Nanobody variants against a Mycobacterium hydrolase

The target is a hydrolase from Mycobacterium: MLCFTGAPLTHDLCVHGNPVVELVHSSDNPYVDVFVRVSEVDAKGRSRNVSDGYRRLGDAPELVRVELDAIAHRFRADSRIRVLIAGSWFPRYARNLGTPEPILTGRQLKPATHAVHFGRSRLLLPVG

The starting nanobody, numbered sequentially along its chain: EVQLVESGGGLVQAGGSLRLSCVASGIILDSNFLAWYRQPPGNERDWVATIVRGRLFYADSVKGRFTVSRDNAKNTLYLQMNSLEPEDTATYYCWDADYDIWGQGTLVTVSS

Modelled complex:
Amino acid sequence: MLCFTGAPLTHDLCVHGNPVVELVHSSDNPYVDVFVRVSEVDAKGRSRNVSDGYRRLGDAPELVRVELDAIAHRFRADSRIRVLIAGSWFPRYARNLGTPEPILTGRQLKPATHAVHFGRSRLLLPVG
Amino acid sequence: EVQLVESGGGLVQAGGSLRLSCVASGIILDSNFLAWYRQPPGNERDWVATIVRGRLFYADSVKGRFTVSRDNAKNTLYLQMNSLEPEDTATYYCWDADYDIWGQGTLVTVSS
């Protein structure tokens, strides 16, 4: 079970579409199920659920992608992005989230993607 | 004003059972991301079990022996612990990850 909370945002972040968590794990377990929740934590520490996702796999690869429910949500400046992950291979409490890194996709026709890194894993937010 | 309170800990013989309760006030647990953790004496806090939107996850060390559940009418998270072993001796904490709040813990001691 993992909990990652990022640093306060310096600007509003407008997200439209399906967030994706790319999760790197090193389990030999032939059965993997993962629940992911993305939340916004306001400046007073109050948390609000933004999007959930769930995926069940048989023989999971080292990299697991979980697509979350589509949203239209504005993360406010000074709030924090929180990622909560439950899965059969996570025995420990997790570290804080890393610094956000914007990703521009290769073609002008794709929206910008905002990435939040946590260890070898990341959350991908479609920014509009 | 938001509070989680664990109870049901105590001394039990190996092979015995206990049910821990975590009563919430100031929040509604409902679909929240809820977990049990334990801290054995002199050790780090270890994850035990999670319930979120009706999905259940367990640490390998407790699978088949422990069951997490929630009673929304009582706003209470439960941990049913069966076939207890001396290695299960720890202070048990409930955690609401959505609010990032912890209870103060309840001590479970399993004697051989």
């Amino acid at each position: 079970m993992l909990c990652f909370t990022g640093a306060p945002l310096t600007h509003d972040l407008c997200v439209h579409g399906n967030p994706v968590v790319e999760l790197v794990h090193s389990s030999d377990n032939p059965y993997v199920d993962v629940f992911v929740r993305v939340s916004e934590v306001d400046a007073k520490g109050r948390s609000r659920n933004v999007s959930d996702g769930y995926r069940r796999l048989g023989d999971a690869p080292e990299l697991v992608r979980v697509e979350l429910d589509a949203i239209a949500h504005r993360f406010r400046a000074d709030s924090r992005i929180r990622v909560l992950i439950a899965g059969s291979w996570f025995p420990r409490y997790a570290r804080n989230l890393g610094t956000p890194e914007p990703i521009l996709t290769g073609r002008q026709l794709k929206p910008a993607t905002h990435a939040v890194h946590f260890g070898r894993s990341r959350l991908l937010l479609p920014v509009g | 004003e938001v509070q989680l309170v664990e109870s049901g800990g105590g001394l039990v013989q190996a092979g015995g059972s206990l049910r821990l309760s975590c009563v919430a006030s100031g929040i509604i647990l409902d679909s929240n991301f809820l977990a049990w953790y334990r801290q054995p004496p002199g050790n780090e806090r270890d994850w035990v079990a999670t319930i979120v939107r009706g999905r259940l996850f367990y640490a390998d060390s407790v699978k088949g022996r422990f069951t997490v559940s929630r009673d929304n009418a009582k706003n209470t998270l439960y941990l049913q612990m069966n076939s207890l072993e001396p290695e299960d001796t720890a202070t048990y904490y409930c955690w609401d990850a959505d609010y990032d709040i912890w209870g103060q813990g309840t001590l479970v001691t399993v004697s051989s």

All structures and outcomes here are computed predictions, and none comes from measured binding.

The first variant is S31Q+R55M+D98T. Binder S31 makes a backbone hydrogen bond to target R37, R55 rests against target Y54, and D98 has a salt bridge to target R37 and a backbone hydrogen bond to target S47. With these changes, the starting design is predicted to remain by far the better binder. No reliable pose emerges. Losing the salt bridge is a plausible cause, but the changes cannot be judged separately.

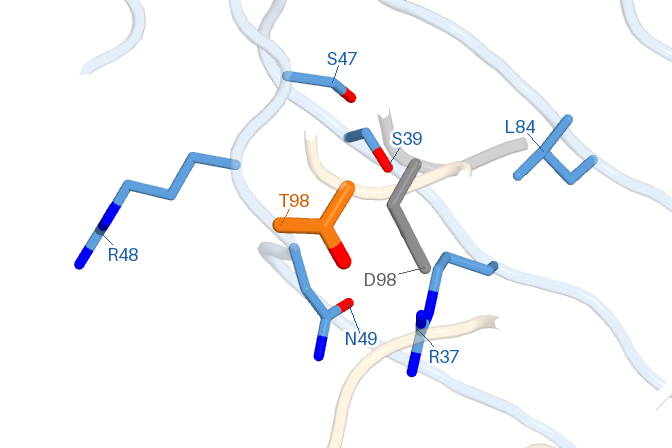
D98T, with the old side chain in gray, the new one in orange, and target residues including R37, S47 and N49 in blue. Each close-up shows one of several predicted models, with close polar atoms joined by dashes; the text counts only contacts that most of the models share.

A97K lengthens a small CDR3 side chain that sits against target L84. Upon this change, the modelled complex forms far less readily. The binder has no dependable placement, perhaps because a long, charged lysine fits poorly beside a leucine where a methyl group sufficed.

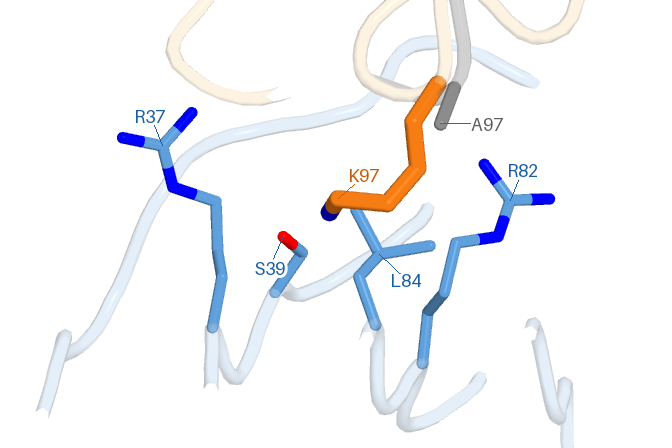
A97K laid onto the earlier design's pose, with target R37, S39, R82 and L84.

R53Y replaces a CDR2 arginine that lies against target F35 and pairs with target D52, close to the like charge of target R37. The change is predicted to impair binding severely, and leaves the pose uncertain. Tyrosine could in principle pack against F35 but cannot form a salt bridge, so the pairing with D52 probably matters more than any repulsion from R37.

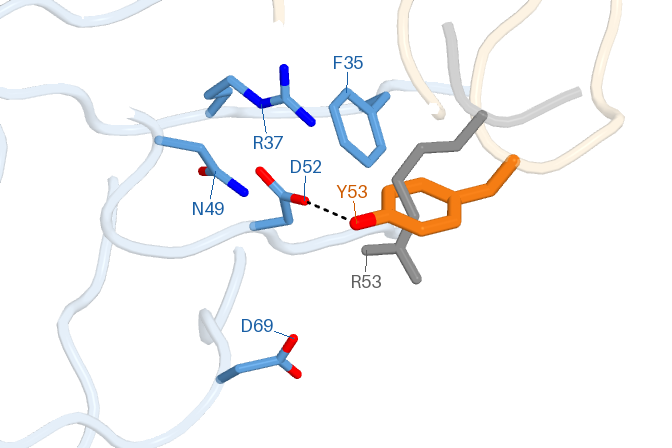
R53Y among target F35, R37, N49, D52 and D69.

G54S+R55Y alters adjacent CDR2 positions. Binder G54 has no consistent target contact, while R55 touches target Y54. The model indicates improved binding, and this variant becomes the working design. S54 also makes no lasting contact, but Y55 meets both F35 and Y54 on the target, and binder R53 no longer sits close to target R37. An aromatic ring likely suits this aromatic patch, although serine may contribute by shaping the loop.

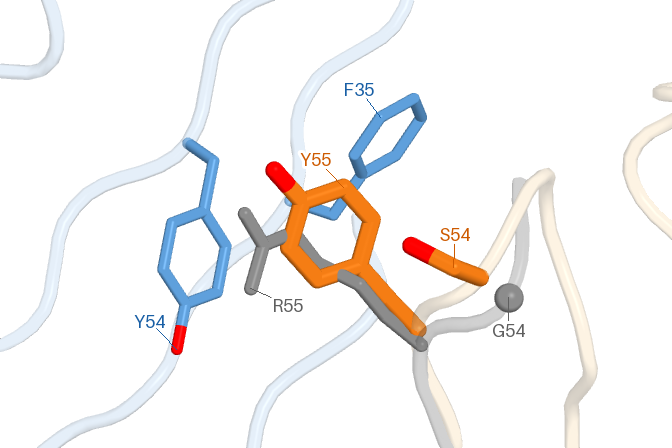
G54S+R55Y beside target F35 and Y54.

V52T+R53L+Y55P changes a group of binder residues that all touch target F35; R53 also pairs with target D52, and Y55 reaches target Y54. Predicted affinity falls far below that of the working design, with no trustworthy pose. The variant gives up a charge pair and an aromatic ring while proline constrains the backbone, and any of these could be responsible.

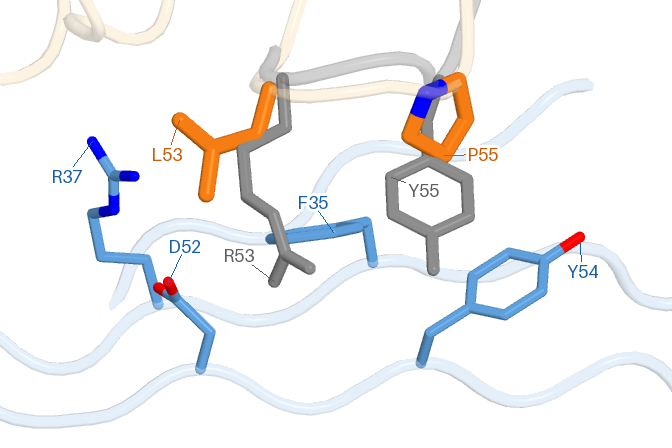
R53L and Y55P, with target F35, R37, D52 and Y54.

A97Q puts a neutral amide in place of the alanine against target L84. If this change is made, the working design is expected to be much the stronger binder. Q97 still touches L84, but neighbouring binder D98 loses its backbone hydrogen bond to target S47. That modest difference hardly explains so large a drop. Taken with the lysine result, it suggests that the site tolerates long polar side chains poorly, charged or not.

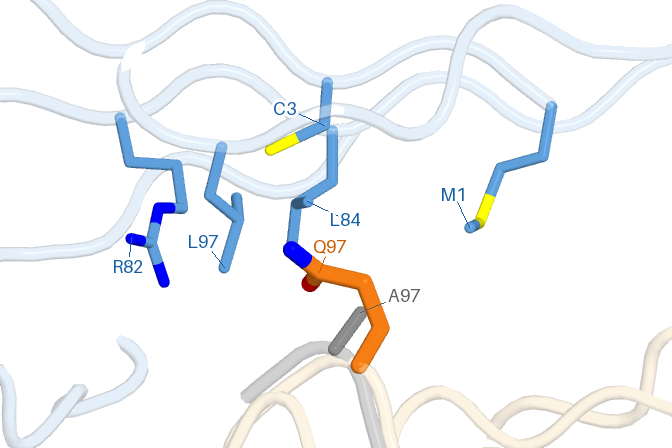
A97Q, with target M1, C3, R82 and L84.

In T50N+V52A+D100G, the original binder residues touch target A86, touch target F35 and form a salt bridge with target R82, respectively. Upon these substitutions, the complex is computed to form much less readily. No convincing pose is found. Thinner packing in CDR2 or a more flexible CDR3 could be the reason, but neither is isolated.

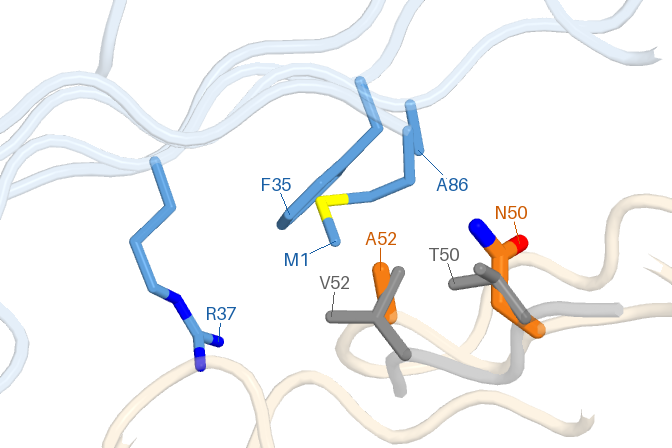
T50N and V52A near target M1, F35, R37 and A86.

D100Q on its own removes the charge from the binder aspartate paired with target R82. The change is predicted to improve binding and joins the working design. Q100 lies against R82, so that salt bridge appears dispensable. Binder Y37 and A97 gain contact with target M1, while binder W47 loses it and D98 loses its backbone hydrogen bond to target S47. The benefit may come from this repacking around M1. The S47 bond evidently is not essential either, which makes it a weak explanation for the A97Q result.

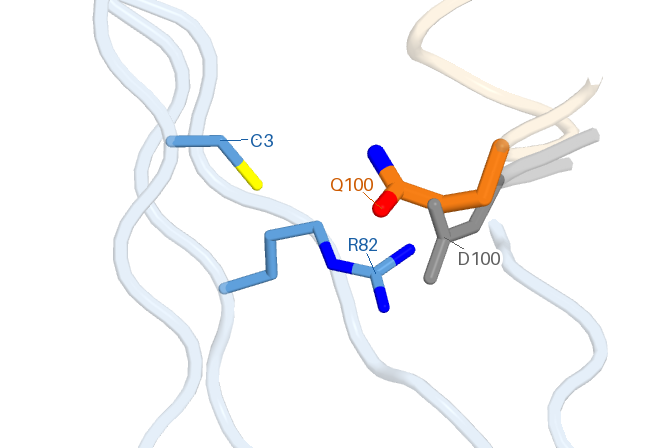
D100Q beside target C3 and R82.

L29S+R53K combines a change at a CDR1 leucine that has no regular target contact with one at the arginine touching target F35 and D52. The model reports essentially unaltered binding, so the working design stays. S29 makes no steady contact, K53 keeps the D52 salt bridge without packing against F35, and binder F33 loses contact with target I85. Positive charge therefore seems to be the main requirement at binder position 53.

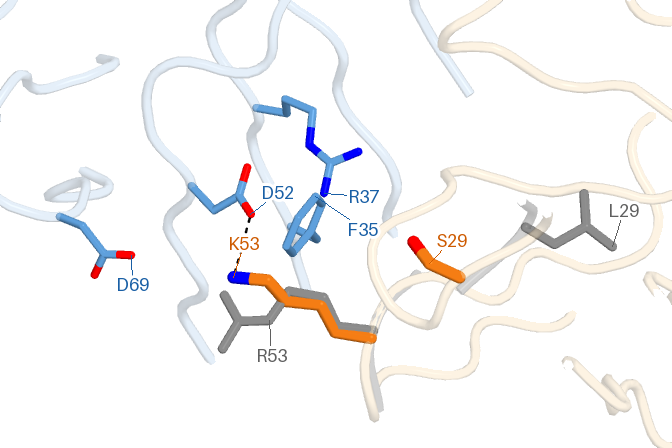
L29S+R53K, with target F35, R37, D52 and D69.

F33L+F57N+A97K involves broadly connected binder residues. F33 touches target M1, F35, L84, I85 and A86; F57 covers target D33, V34, F35, A86 and G87; and A97 meets target M1 and L84. Computed affinity drops sharply relative to the working design, and the pose is unresolved. A97K was already very damaging alone, so this says little about either phenylalanine.

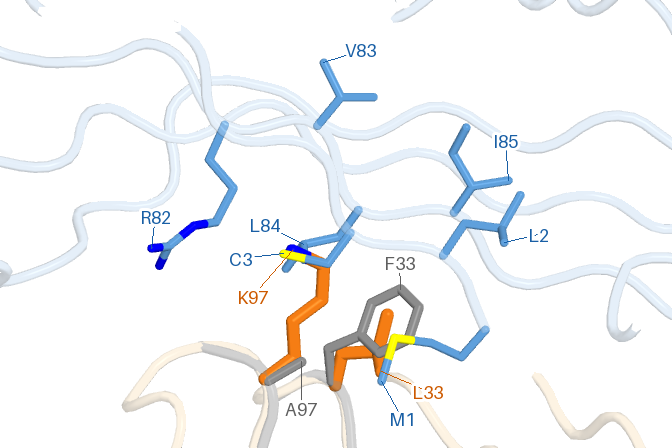
F33L and A97K laid onto the earlier design's pose, with target M1, C3, R82, L84 and I85.

F57L changes only the binder ring that spans target D33 to F35, A86 and G87. With leucine there, the working design is predicted to be the far better binder. L57 retains only the contact with D33, and a new salt bridge from binder R53 to target D69 does not compensate. Hydrophobicity alone appears insufficient, since the branched side chain does not cover the surface that the flat ring does.

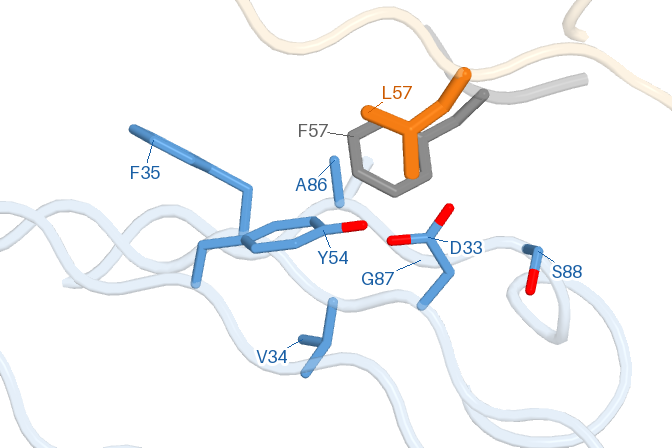
F57L, with target D33, V34, F35, A86 and G87.

L29S+N32S+Y99R changes the binder's periphery: L29 and Y99 have no persistent target contact, and N32 only grazes target R37. Upon these changes, the modelled complex forms more readily, and all are carried into the working design. S29 and R99 still make no steady contact, and S32 only brushes R37. Binder F33 gains contact with target R37 and loses target I85. The contacts do not clearly explain the gain; an indirect effect on loop shape is possible, and no single change can take the credit.

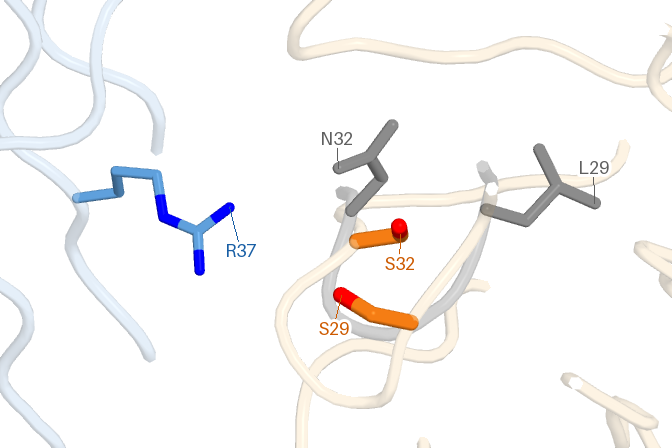
N32S and L29S, with target R37.

Next is S31Y+Y55H+D98S. Binder S31 hydrogen-bonds through its backbone to target R37, Y55 lies against target F35 and Y54, and D98 forms a salt bridge with R37. The combination is predicted to impair binding and is set aside. Y31 keeps the backbone bond and H55 keeps the aromatic contacts, but S98 only skims target R37, S47, N49 and R82. The missing salt bridge is the likeliest cause, though the other changes may share in it.

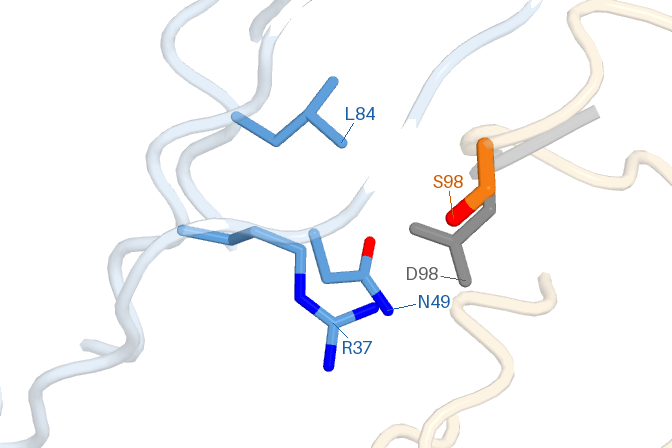
D98S near target R37, N49 and L84.

R53G+F57Y removes the binder side chain that touches target F35 and pairs with target D52 and D69. It also adds a hydroxyl to the ring covering target D33, F35, Y54, A86 and G87. The model indicates greatly impaired binding. G53 has no stable contact, whereas Y57 keeps most of the ring's contacts, trading target Y54 for S88. The lost charge is the probable cause, in line with the other uncharged replacements at 53, but Y57 is not tested alone.

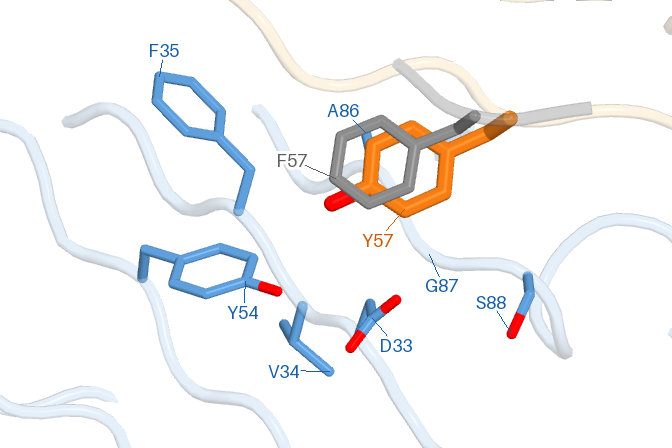
F57Y, with target D33, F35, Y54, A86, G87 and S88.

Y55R+F57G restores the original arginine where binder Y55 meets target F35 and Y54, and deletes the F57 side chain from the adjoining surface. Predicted affinity is far lower than that of the working design. R55 still touches F35 and Y54, but G57 makes only glancing contact with target D33 and F35, and the binder shifts. Binder W47 and T50 pick up target G87 and F35, respectively, while A97 leaves target M1 and R53 leaves F35 and nears the like charge of R37. The ring at 57 probably helps to hold the binder's orientation, although the reversal at 55 may also cost something.

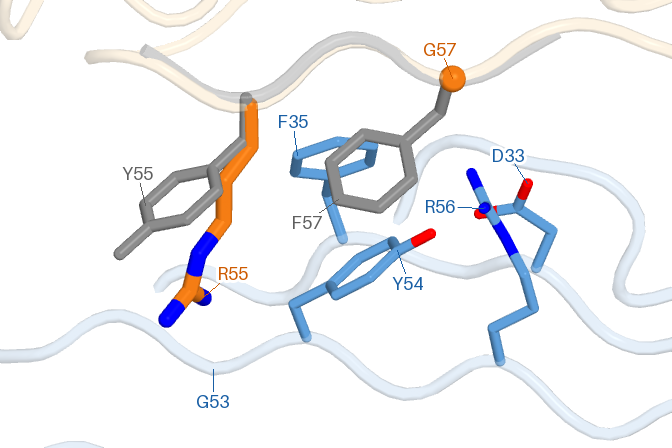
Y55R+F57G, with the old binder laid onto the new pose and target D33, F35, Y54 and R56 drawn.

F57H substitutes a smaller, polar ring for the binder phenylalanine against target D33, F35, Y54, A86 and G87. If this change goes ahead, the working design is expected to remain the better binder. H57 touches D33, G87 and S88 and forms hydrogen bonds to S88, including its backbone, while binder Y55 gains target V34. However, H57 no longer reaches F35, Y54 or A86. The new polar bonds apparently do not repay the lost packing.

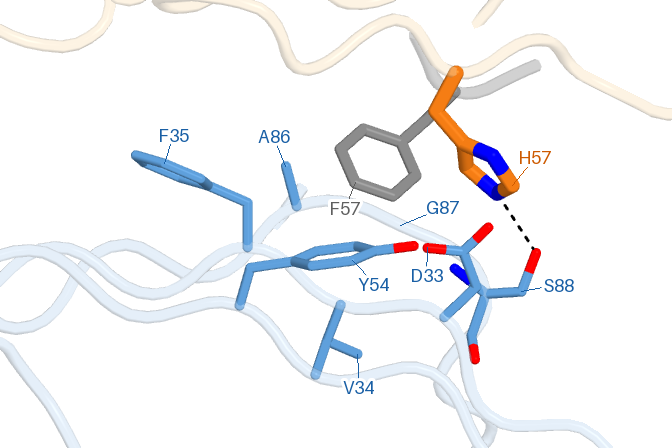
F57H, with target D33, F35, Y54, A86, G87 and S88.

The best design overall carries L29S+N32S+G54S+R55Y+Y99R+D100Q. It is predicted to bind far better than the starting nanobody, with a confidently modelled interface.

Its sequence is: EVQLVESGGGLVQAGGSLRLSCVASGIISDSSFLAWYRQPPGNERDWVATIVRSYLFYADSVKGRFTVSRDNAKNTLYLQMNSLEPEDTATYYCWDADRQIWGQGTLVTVSS

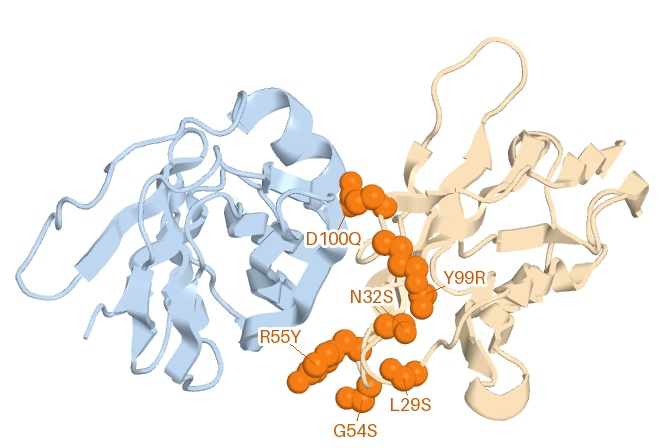
The final complex, with the target in pale blue, the binder in pale orange and side chains that differ from the start as orange spheres.

The predictions favor a binder that covers the target's strand surface around F35, L84 and A86, along with nearby Y54 and M1. Phenylalanine is the best-supported residue at binder position 57, and tyrosine appears to suit 55. Binder F33 is central to this surface, with V52 against F35 and W95 against M1, although none of these is varied alone. Beside target L84, position 97 does best as a small alanine.

Around that packing, the predictions favor arginine or lysine at binder position 53, facing target D52, and probably aspartate at 98, facing target R37. Binder position 31 reaches R37 through its backbone, and the salt bridge from framework E44 to target R95 is untested. Not every charge pair helps, since neutral glutamine is preferred to aspartate at 100, beside target R82. The changes to avoid are long polar side chains at 97, loss of the positive charge at 53, and smaller replacements for F57, even one that adds hydrogen bonds.